Mutating an antibody Fv against the protein Q9YH85

A phenylalanine on a short loop of the target lay between the antibody's two variable domains, touched by side chains from both. The target was the protein with UniProt accession Q9YH85, possibly just one domain of it. All structures and binding effects described here came from computation rather than measurement.

Target sequence: ASCIVSGYGHYLTFDGFSFDFQSSCALVLCTTIHGACERSDTFPTFTVTVTAKNEDRDTSLACVVKQVEVEVFNYYIVIHRAYKYTVMINNERLYLPLKLGQGKVNIFAFGFHIVVETDFGLKVVYDWKTFLSVTIPRSFQNLTYGLCGRYNGNPDDDLVAAGGTPRFGVTDFVQSWAKRDTFCR

Starting design: VH: QVQLVQSGAEVKKPGSSVKVSCKASGYTFSSYFMSWVRQAPGQGLEWIGGIIPEFGYANYNAKFQGRVTITVDKSTTTAYMELSSLRSEDTAVYFCARESGRSYSWGMDVWGQGTTVTVSS VL: DIQMTQSPSSLSASVGDRVTITCKASQSIDSYLAWYQQKPGKAPKFLIYYASSLQSGVPDRFSGSGSGTDFTLTISSLQPEDFATYFCQQSYDSPYTFGQGTKLEIK

A model of the two together, with the target as the first chain:
Amino acid sequence: ASCIVSGYGHYLTFDGFSFDFQSSCALVLCTTIHGACERSDTFPTFTVTVTAKNEDRDTSLACVVKQVEVEVFNYYIVIHRAYKYTVMINNERLYLPLKLGQGKVNIFAFGFHIVVETDFGLKVVYDWKTFLSVTIPRSFQNLTYGLCGRYNGNPDDDLVAAGGTPRFGVTDFVQSWAKRDTFCR
Amino acid sequence: QVQLVQSGAEVKKPGSSVKVSCKASGYTFSSYFMSWVRQAPGQGLEWIGGIIPEFGYANYNAKFQGRVTITVDKSTTTAYMELSSLRSEDTAVYFCARESGRSYSWGMDVWGQGTTVTVSS
Amino acid sequence: DIQMTQSPSSLSASVGDRVTITCKASQSIDSYLAWYQQKPGKAPKFLIYYASSLQSGVPDRFSGSGSGTDFTLTISSLQPEDFATYFCQQSYDSPYTFGQGTKLEIK
Repeated sequence: ASCIVSGYGHYLTFDGFSFDFQSSCALVLCTTIHGACERSDTFPTFTVTVTAKNEDRDTSLACVVKQVEVEVFNYYIVIHRAYKYTVMINNERLYLPLKLGQGKVNIFAFGFHIVVETDFGLKVVYDWKTFLSVTIPRSFQNLTYGLCGRYNGNPDDDLVAAGGTPRFGVTDFVQSWAKRDTFCR
Repeated sequence: QVQLVQSGAEVKKPGSSVKVSCKASGYTFSSYFMSWVRQAPGQGLEWIGGIIPEFGYANYNAKFQGRVTITVDKSTTTAYMELSSLRSEDTAVYFCARESGRSYSWGMDVWGQGTTVTVSS
Repeated sequence: DIQMTQSPSSLSASVGDRVTITCKASQSIDSYLAWYQQKPGKAPKFLIYYASSLQSGVPDRFSGSGSGTDFTLTISSLQPEDFATYFCQQSYDSPYTFGQGTKLEIK
């Protein structure tokens, strides 16, 4: 299943629920790490975080994905739109293509997109501008949290806040998944 | 040999839709970005959008956003471009084209023969 | 969108001439620039990628140079089959954009 972030703050969850929200915060899209109930011993753990930016002061029509972070295995991967065709891996900037851990993580260009693939089927596709997609295999059903929802076929429970409680408002839901913020709203 | 073969010419009325097909052969279809490019009579080339066939993710030139849908059928190695709400200025030759490199964005090395779409009342 | 401007728009030349066509991007595109040749009624033919790398099967009289914003296609000694329209294309950022074309005609 795929979760999509597109221009103007549009989100589509794994379960097909869609919502709109504009934020400059670093927001957790998809994580297998949630509270004390994670199951990291039986499956790979990861977190995908998105940071957006409004680049048009006169309208909200130009909301871009500024940065994508992927934490997986022992790698902290930062993809920033200002540094095309490079990524930060554990605080070192490297040029594409990259093969990490003998193929556990592959990072490469595909058209005008950057692709991060793992050997367990996590796929992150980013066009350096407005489109971001996170794809996970069926084996992660019911194992994920974040703005992309629960991946359980039920859109009604996709709005679970970071503390594990249901939220009925999009604003509260999104803000609960903010990870880092010195200047975000 | 690597080849892209497109569907035949279309004559359409304003306000209708057109769907152009592009059959690929001679290479691993899912492994190469596929673009759609058009050329109005006597004019230059204009990128419409493209798709990553392996992942099914399409991207569109904002000029066409909302009117164009690009899809693939991996089982038949065929790409499709559907343009709706046609206007006379959509009269053009429509090409599919495969991107050359898989590790860098290099350009389009294989092109279909083109499909002429004429929009007239 | 990144604007690509070609110069000249048209050019008359004779077989054996050296021809230079330029392409200017409205912002840096690093070396993500391709060149195509197109003959009437035909699809574009891929000539040059990554600003200066020659596509397989393209004669070595074709060459490309440049980086950043300014790029050049050179044909060192024109042949009869080289009379066509030439396009540059940036592949740095979406949407992909093309120059308006340079028509190379026989003098």

Numbering is sequential along each chain, not by an antibody scheme. Binder residues are marked VH or VL, and unmarked residues belong to the target.

The loop phenylalanine was Phe112. Around it sat VH Phe33, VH Asn59, the framework residue VH Trp47, VL Ser94 and VL Tyr96. On one side, CDR-H2 covered target strands bearing Phe110, His113, Lys123, Val125 and Ser133. On the other, VL Tyr32 and VL Tyr92 leaned on Tyr85, and VL Asp93 formed salt bridges with Lys84 and Lys129.

Mutant 1, with VH G50A in CDR-H2 and VL L33V/Y50A in CDR-L1 and CDR-L2, was a poorer predicted binder than the starting design. None of the three original residues had a steady target contact, and the mutant could not be placed reliably, so contacts did not explain the loss.

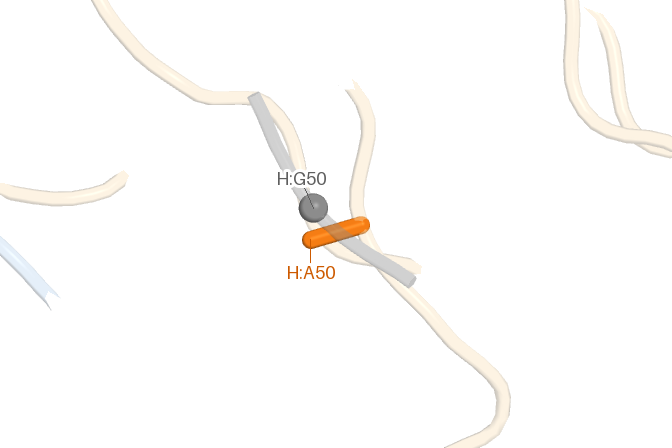
VH G50A is shown with the old residue gray and the new one orange; target residues, blue in the close-ups, were too distant to draw here. Dashes in these pictures mark polar contacts in a single prediction; the text counts only contacts that most of the models share.

Mutant 2 made the single CDR-H3 mutation VH E99H, and predicted binding was reduced. The glutamate had only grazed Gly111, yet with histidine the complex had no dependable arrangement. The acid's charge or shape may have supported the loop near the centre of the site. The starting design remained the running best.

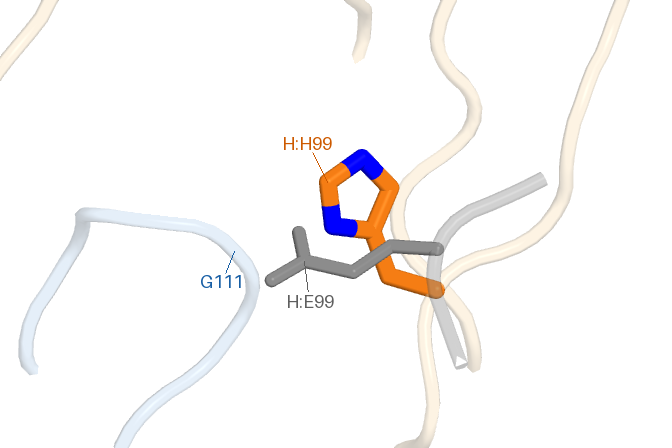
VH E99H is shown beside target Gly111.

Mutant 3 combined VH N59Y in CDR-H2 with VL Y50A/S94N in CDR-L2 and CDR-L3, and was a better predicted binder. VH Asn59 had touched only Phe112, whereas the tyrosine also packed against His113 and Asp127 and hydrogen-bonded to both. A ring tipped with a hydroxyl plausibly suited this mixed aromatic and polar patch. VL Asn94 stayed on Phe112 but lacked the serine's backbone hydrogen bond to Lys129, and VL position 50 remained out of steady contact. The pose shifted, moving VH Glu54 away from the like charge of Glu117 and bringing VH Phe55 onto Ile4, Phe131 and Ser133. No mutation could be credited alone, and all three were carried forward.

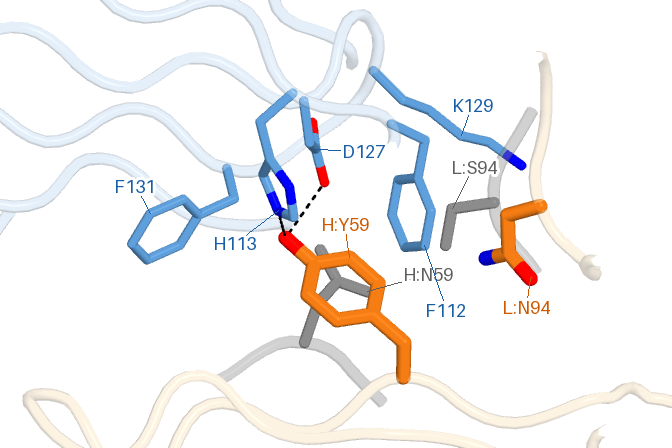
VH N59Y and VL S94N are shown with target Phe112, His113, Asp127, Lys129 and Phe131.

Mutant 4 added VH S35N/S105P and VL L33V, which improved predicted binding. These positions, in CDR-H1, CDR-H3 and CDR-L1 respectively, made no lasting target contact before or after, although VL Tyr92 picked up packing against Lys84. Proline restricts the backbone and might have steadied CDR-H3, but its effect was not isolated. This mutant became the running best.

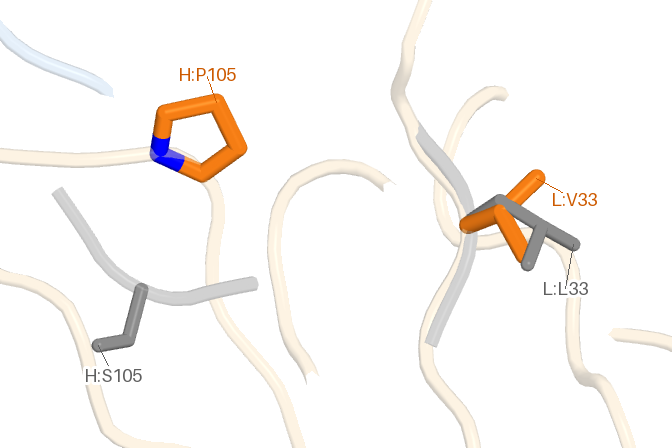
VH S105P and VL L33V are shown with the old binder laid onto the new pose and no target residue near enough to draw.

Mutant 5 carried VH I52H/F55S in CDR-H2 and VL Y92G/N94Y/Y96T in CDR-L3; it was a far poorer predicted binder and was dropped. VH Ile52 had rested on His113 and Phe131, and VH Phe55 on Phe131 and Ser133. VL Tyr92 had held Lys84 and Tyr85 through packing and backbone hydrogen bonds, while VL Asn94 and VL Tyr96 had touched Phe112, the latter also bonding to its backbone. No trustworthy pose emerged, probably because nonpolar surface was stripped from several parts of the interface at once.

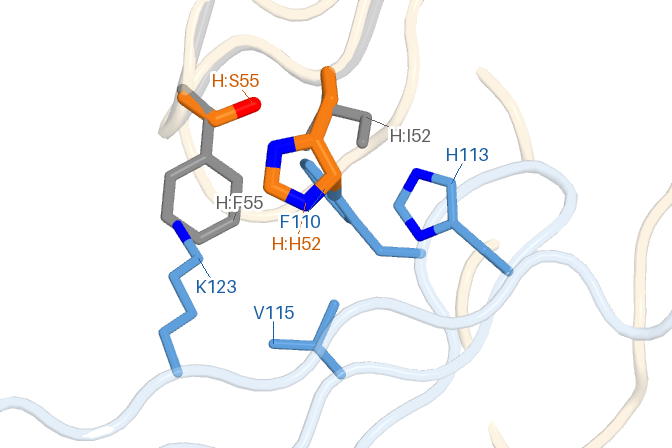
VH I52H/F55S is shown with target Phe110, His113, Val115 and Lys123, the old binder laid onto the new pose.

In mutant 6, VH Y57W/S103V/W106H with VL Y32M, predicted binding was greatly reduced. In the running best, VH Tyr57 of CDR-H2 lay against Phe131 and VL Tyr32 of CDR-L1 against Tyr85. In CDR-H3, VH Trp106 met Ala109 and VH Ser103 had no regular partner. Losing the ring beside Tyr85 was one possible cause, but the new pose was too uncertain to interpret. None of the mutations was kept.

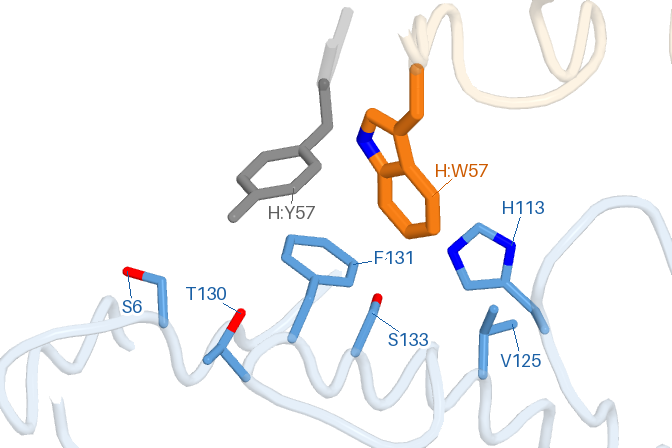
VH Y57W is shown among target Ser6, His113, Val125, Thr130, Phe131 and Ser133.

Mutant 7, VH N35S/Y57W/Y59N, left predicted binding about unchanged. VH Trp57 reached His113 and Val125 as well as Phe131, while the restored VH Asn59 kept only Phe112, and the pose shifted. The broader ring may have offset the lost hydrogen bonds to His113 and Asp127. Tryptophan was tolerated here, suggesting that it alone did not account for mutant 6. The running best stayed as it was.

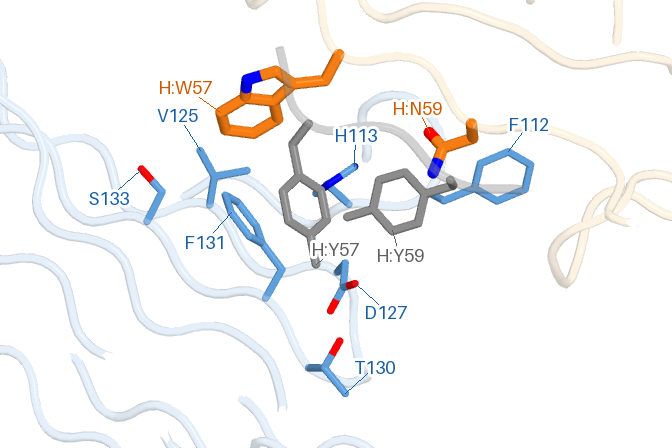
VH Y57W/Y59N is shown with target residues including Phe112, His113, Val125, Asp127 and Phe131.

Mutant 8, VH N35S/F55W/Y59N/S100P/W106Y, was a better predicted binder. The pose moved, and where VH Phe55 had covered Phe131 and Ser133, the tryptophan lay on Phe110 and Val115, a hydrophobic patch suited to a large ring. VH Asn59 again touched only Phe112, VH Tyr106 gave up the contact with Ala109, and VH positions 35 and 100 still had no steady partner. VH Arg102 now packed against Phe110 and formed a backbone-to-backbone hydrogen bond with Ala109. A reshaped CDR-H3 pairing with this strand could have contributed to the gain. All five mutations, two of them reversions, passed into the running best.

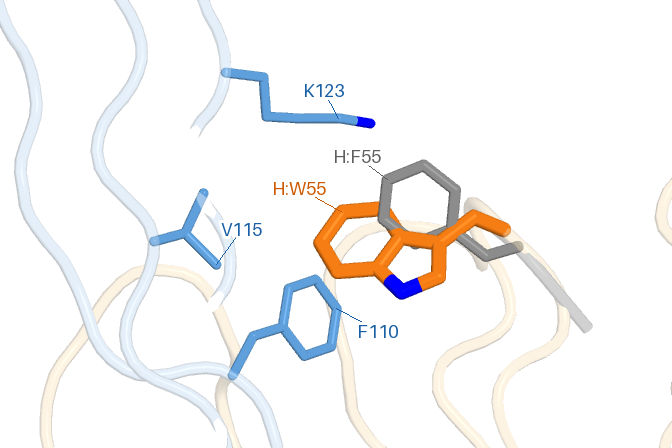
VH F55W is shown with target Phe110, Val115 and Lys123, the old binder laid onto the new pose.

With VH W55F/G107Y, mutant 9, predicted binding was reduced. VH Phe55 kept Val115 and exchanged Phe110 for Lys123, which also gained a salt bridge from VH Glu54. VH position 107 had no steady contact as either residue, but its CDR-H3 neighbours let go: VH Arg102 left Phe110, VH Ser103 lost its backbone bond to Ala109, and VH Pro105 left Tyr85, which VH Tyr106 touched instead. A bulky replacement for glycine may have distorted the loop. Both mutations were discarded.

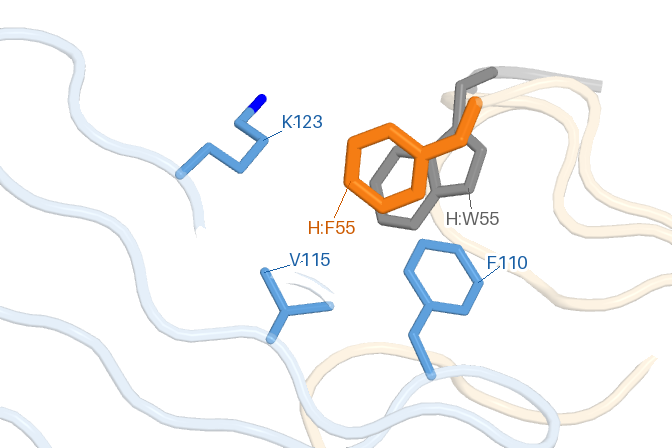
VH W55F is shown against target Phe110, Val115 and Lys123.

Mutant 10 paired VH S103T in CDR-H3 with VL S91L in CDR-L3, and predicted binding was essentially unchanged. Threonine preserved the bond to Ala109, as expected for an interaction between backbones, and leucine merely brushed Tyr85, as serine had. VH Phe33 lost Phe112 and VL Tyr92 its backbone bond to Lys84, at no evident net cost. Neither mutation was adopted.

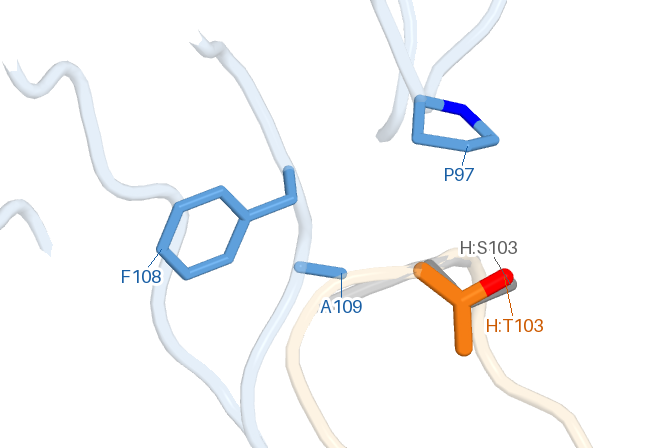
VH S103T is shown with target Pro97, Phe108 and Ala109.

Mutant 11, VH S31D/W55F with VL D30Y, was about as good a predicted binder as the running best, which it did not replace. VH position 31 in CDR-H1 only skimmed Phe110 either way. In CDR-L1, VL Tyr30 lost the aspartate's hydrogen bond to Tyr95. VH Phe55 kept Val115 and traded Phe110 for Val125, while a salt bridge from VH Glu54 to Lys123 perhaps made up for the losses.

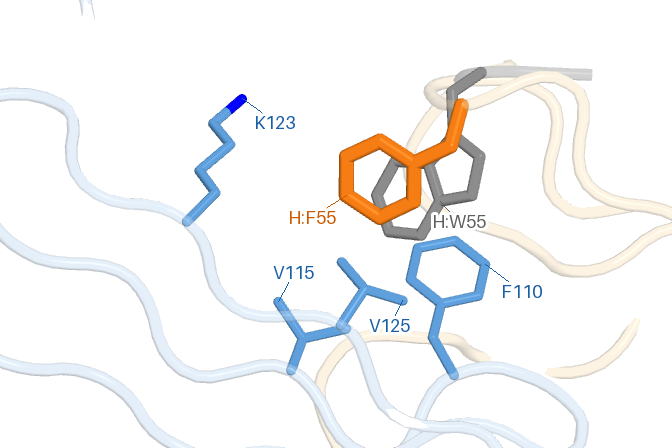
VH W55F is shown with target Phe110, Val115, Lys123 and Val125.

For mutant 12, VH W55F with VL V33L/A34N, predicted binding was again about unchanged, and the running best stood. Neither CDR-L1 position engaged the target steadily before or after. VH Phe55 left Phe110 to sit on Val115 and Lys123, and the VH Glu54 salt bridge reappeared. Together with mutant 11, this suggested that either aromatic residue served at VH position 55, and that VH G107Y was the likelier liability in mutant 9.

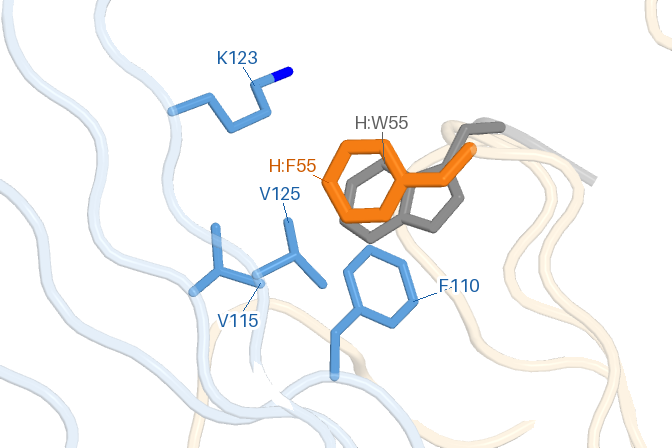
Target Phe110, Val115, Lys123 and Val125 are drawn around VH W55F.

Mutant 13, VH A58T/Y106L, improved predicted binding and became the running best. VH Thr58 in CDR-H2 made a glancing contact with His113 that alanine had lacked, and VH position 106 in CDR-H3 stayed without a steady partner. The clearer gains were elsewhere: VH Trp55 reached Phe108, VH Tyr57 packed against Ser133, and VH Asn59 hydrogen-bonded to the Phe112 backbone. A better-seated CDR-H2 may have outweighed the loss of VH Phe33 packing on Phe112 and of the VL Tyr92 backbone bond to Lys84.

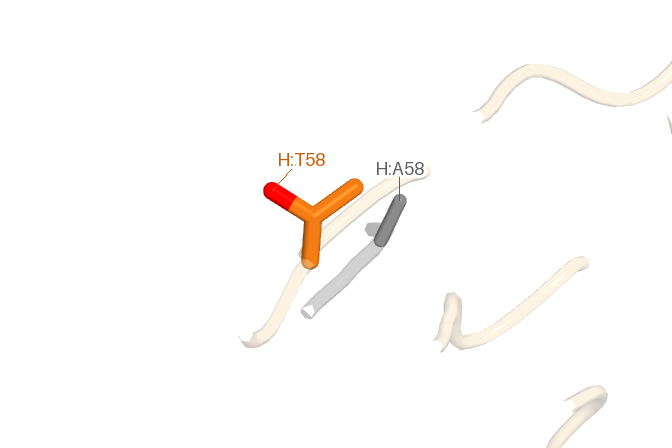
VH A58T is shown, with no target residue close enough to draw.

Mutant 14, the lone CDR-L3 mutation VL S91W, was a slightly poorer predicted binder and was not kept. Serine had lightly touched Tyr85 and Phe112. Tryptophan gained a backbone hydrogen bond to Tyr85, but VL Asp93 came near the like charge of Asp58. VL Asp30 also lost Tyr95, VL Tyr92 its packing on Lys84, and VH Tyr57 its packing on Ser133. The large ring seemed to unsettle more than it added.

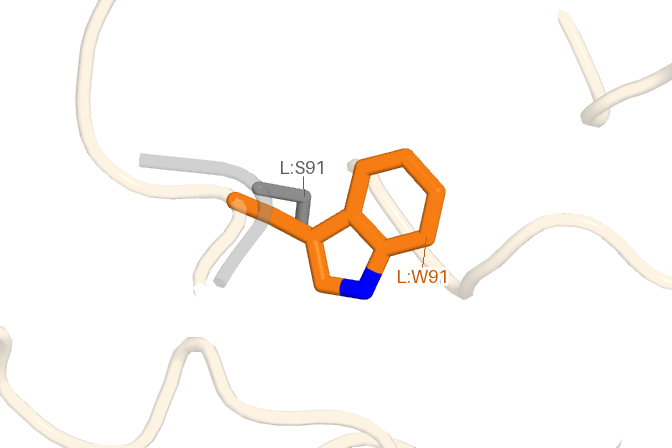
VL S91W is shown, with no target residue within drawing range.

The best design overall was mutant 13, a far better predicted binder than the start, with a confidently modelled interface. It retained VH F55W/A58T/S100P/S105P/W106L and VL L33V/Y50A/S94N.

Final design: VH: QVQLVQSGAEVKKPGSSVKVSCKASGYTFSSYFMSWVRQAPGQGLEWIGGIIPEWGYTNYNAKFQGRVTITVDKSTTTAYMELSSLRSEDTAVYFCAREPGRSYPLGMDVWGQGTTVTVSS VL: DIQMTQSPSSLSASVGDRVTITCKASQSIDSYVAWYQQKPGKAPKFLIYAASSLQSGVPDRFSGSGSGTDFTLTISSLQPEDFATYFCQQSYDNPYTFGQGTKLEIK

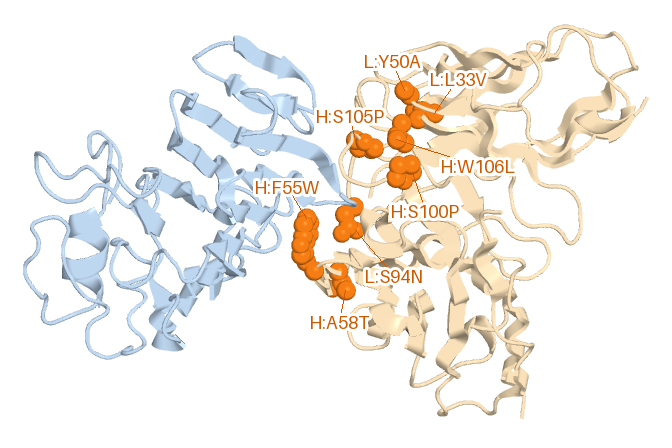
The whole final complex is shown with the target pale blue, the binder pale orange and side chains that differ from the start as orange spheres.

The predictions favored enclosing Phe112 with the rings of VH Trp47 and VL Tyr96, alongside VL Asn94 and a hydrogen-bonding side chain at VH position 59, where asparagine and tyrosine each served in different poses. On the neighbouring strands they favored nonpolar cover from VH Phe33, VH Ile52 and aromatics at VH positions 55 and 57. In the best design, a CDR-H3 with prolines at VH positions 100 and 105 paired its backbone with Ala109, while VH Arg102 lay across Phe108 and Phe110 and formed a salt bridge with Glu117. On the other flank, VL Tyr32 and VL Tyr92 held Tyr85, and VL Asp93 matched the charge of Lys84. The predictions disfavored histidine at VH position 99 and, mildly, tryptophan at VL position 91. On the less direct evidence of combined mutations, they also argued against bulk at VH position 107 and against removing several interface aromatics together.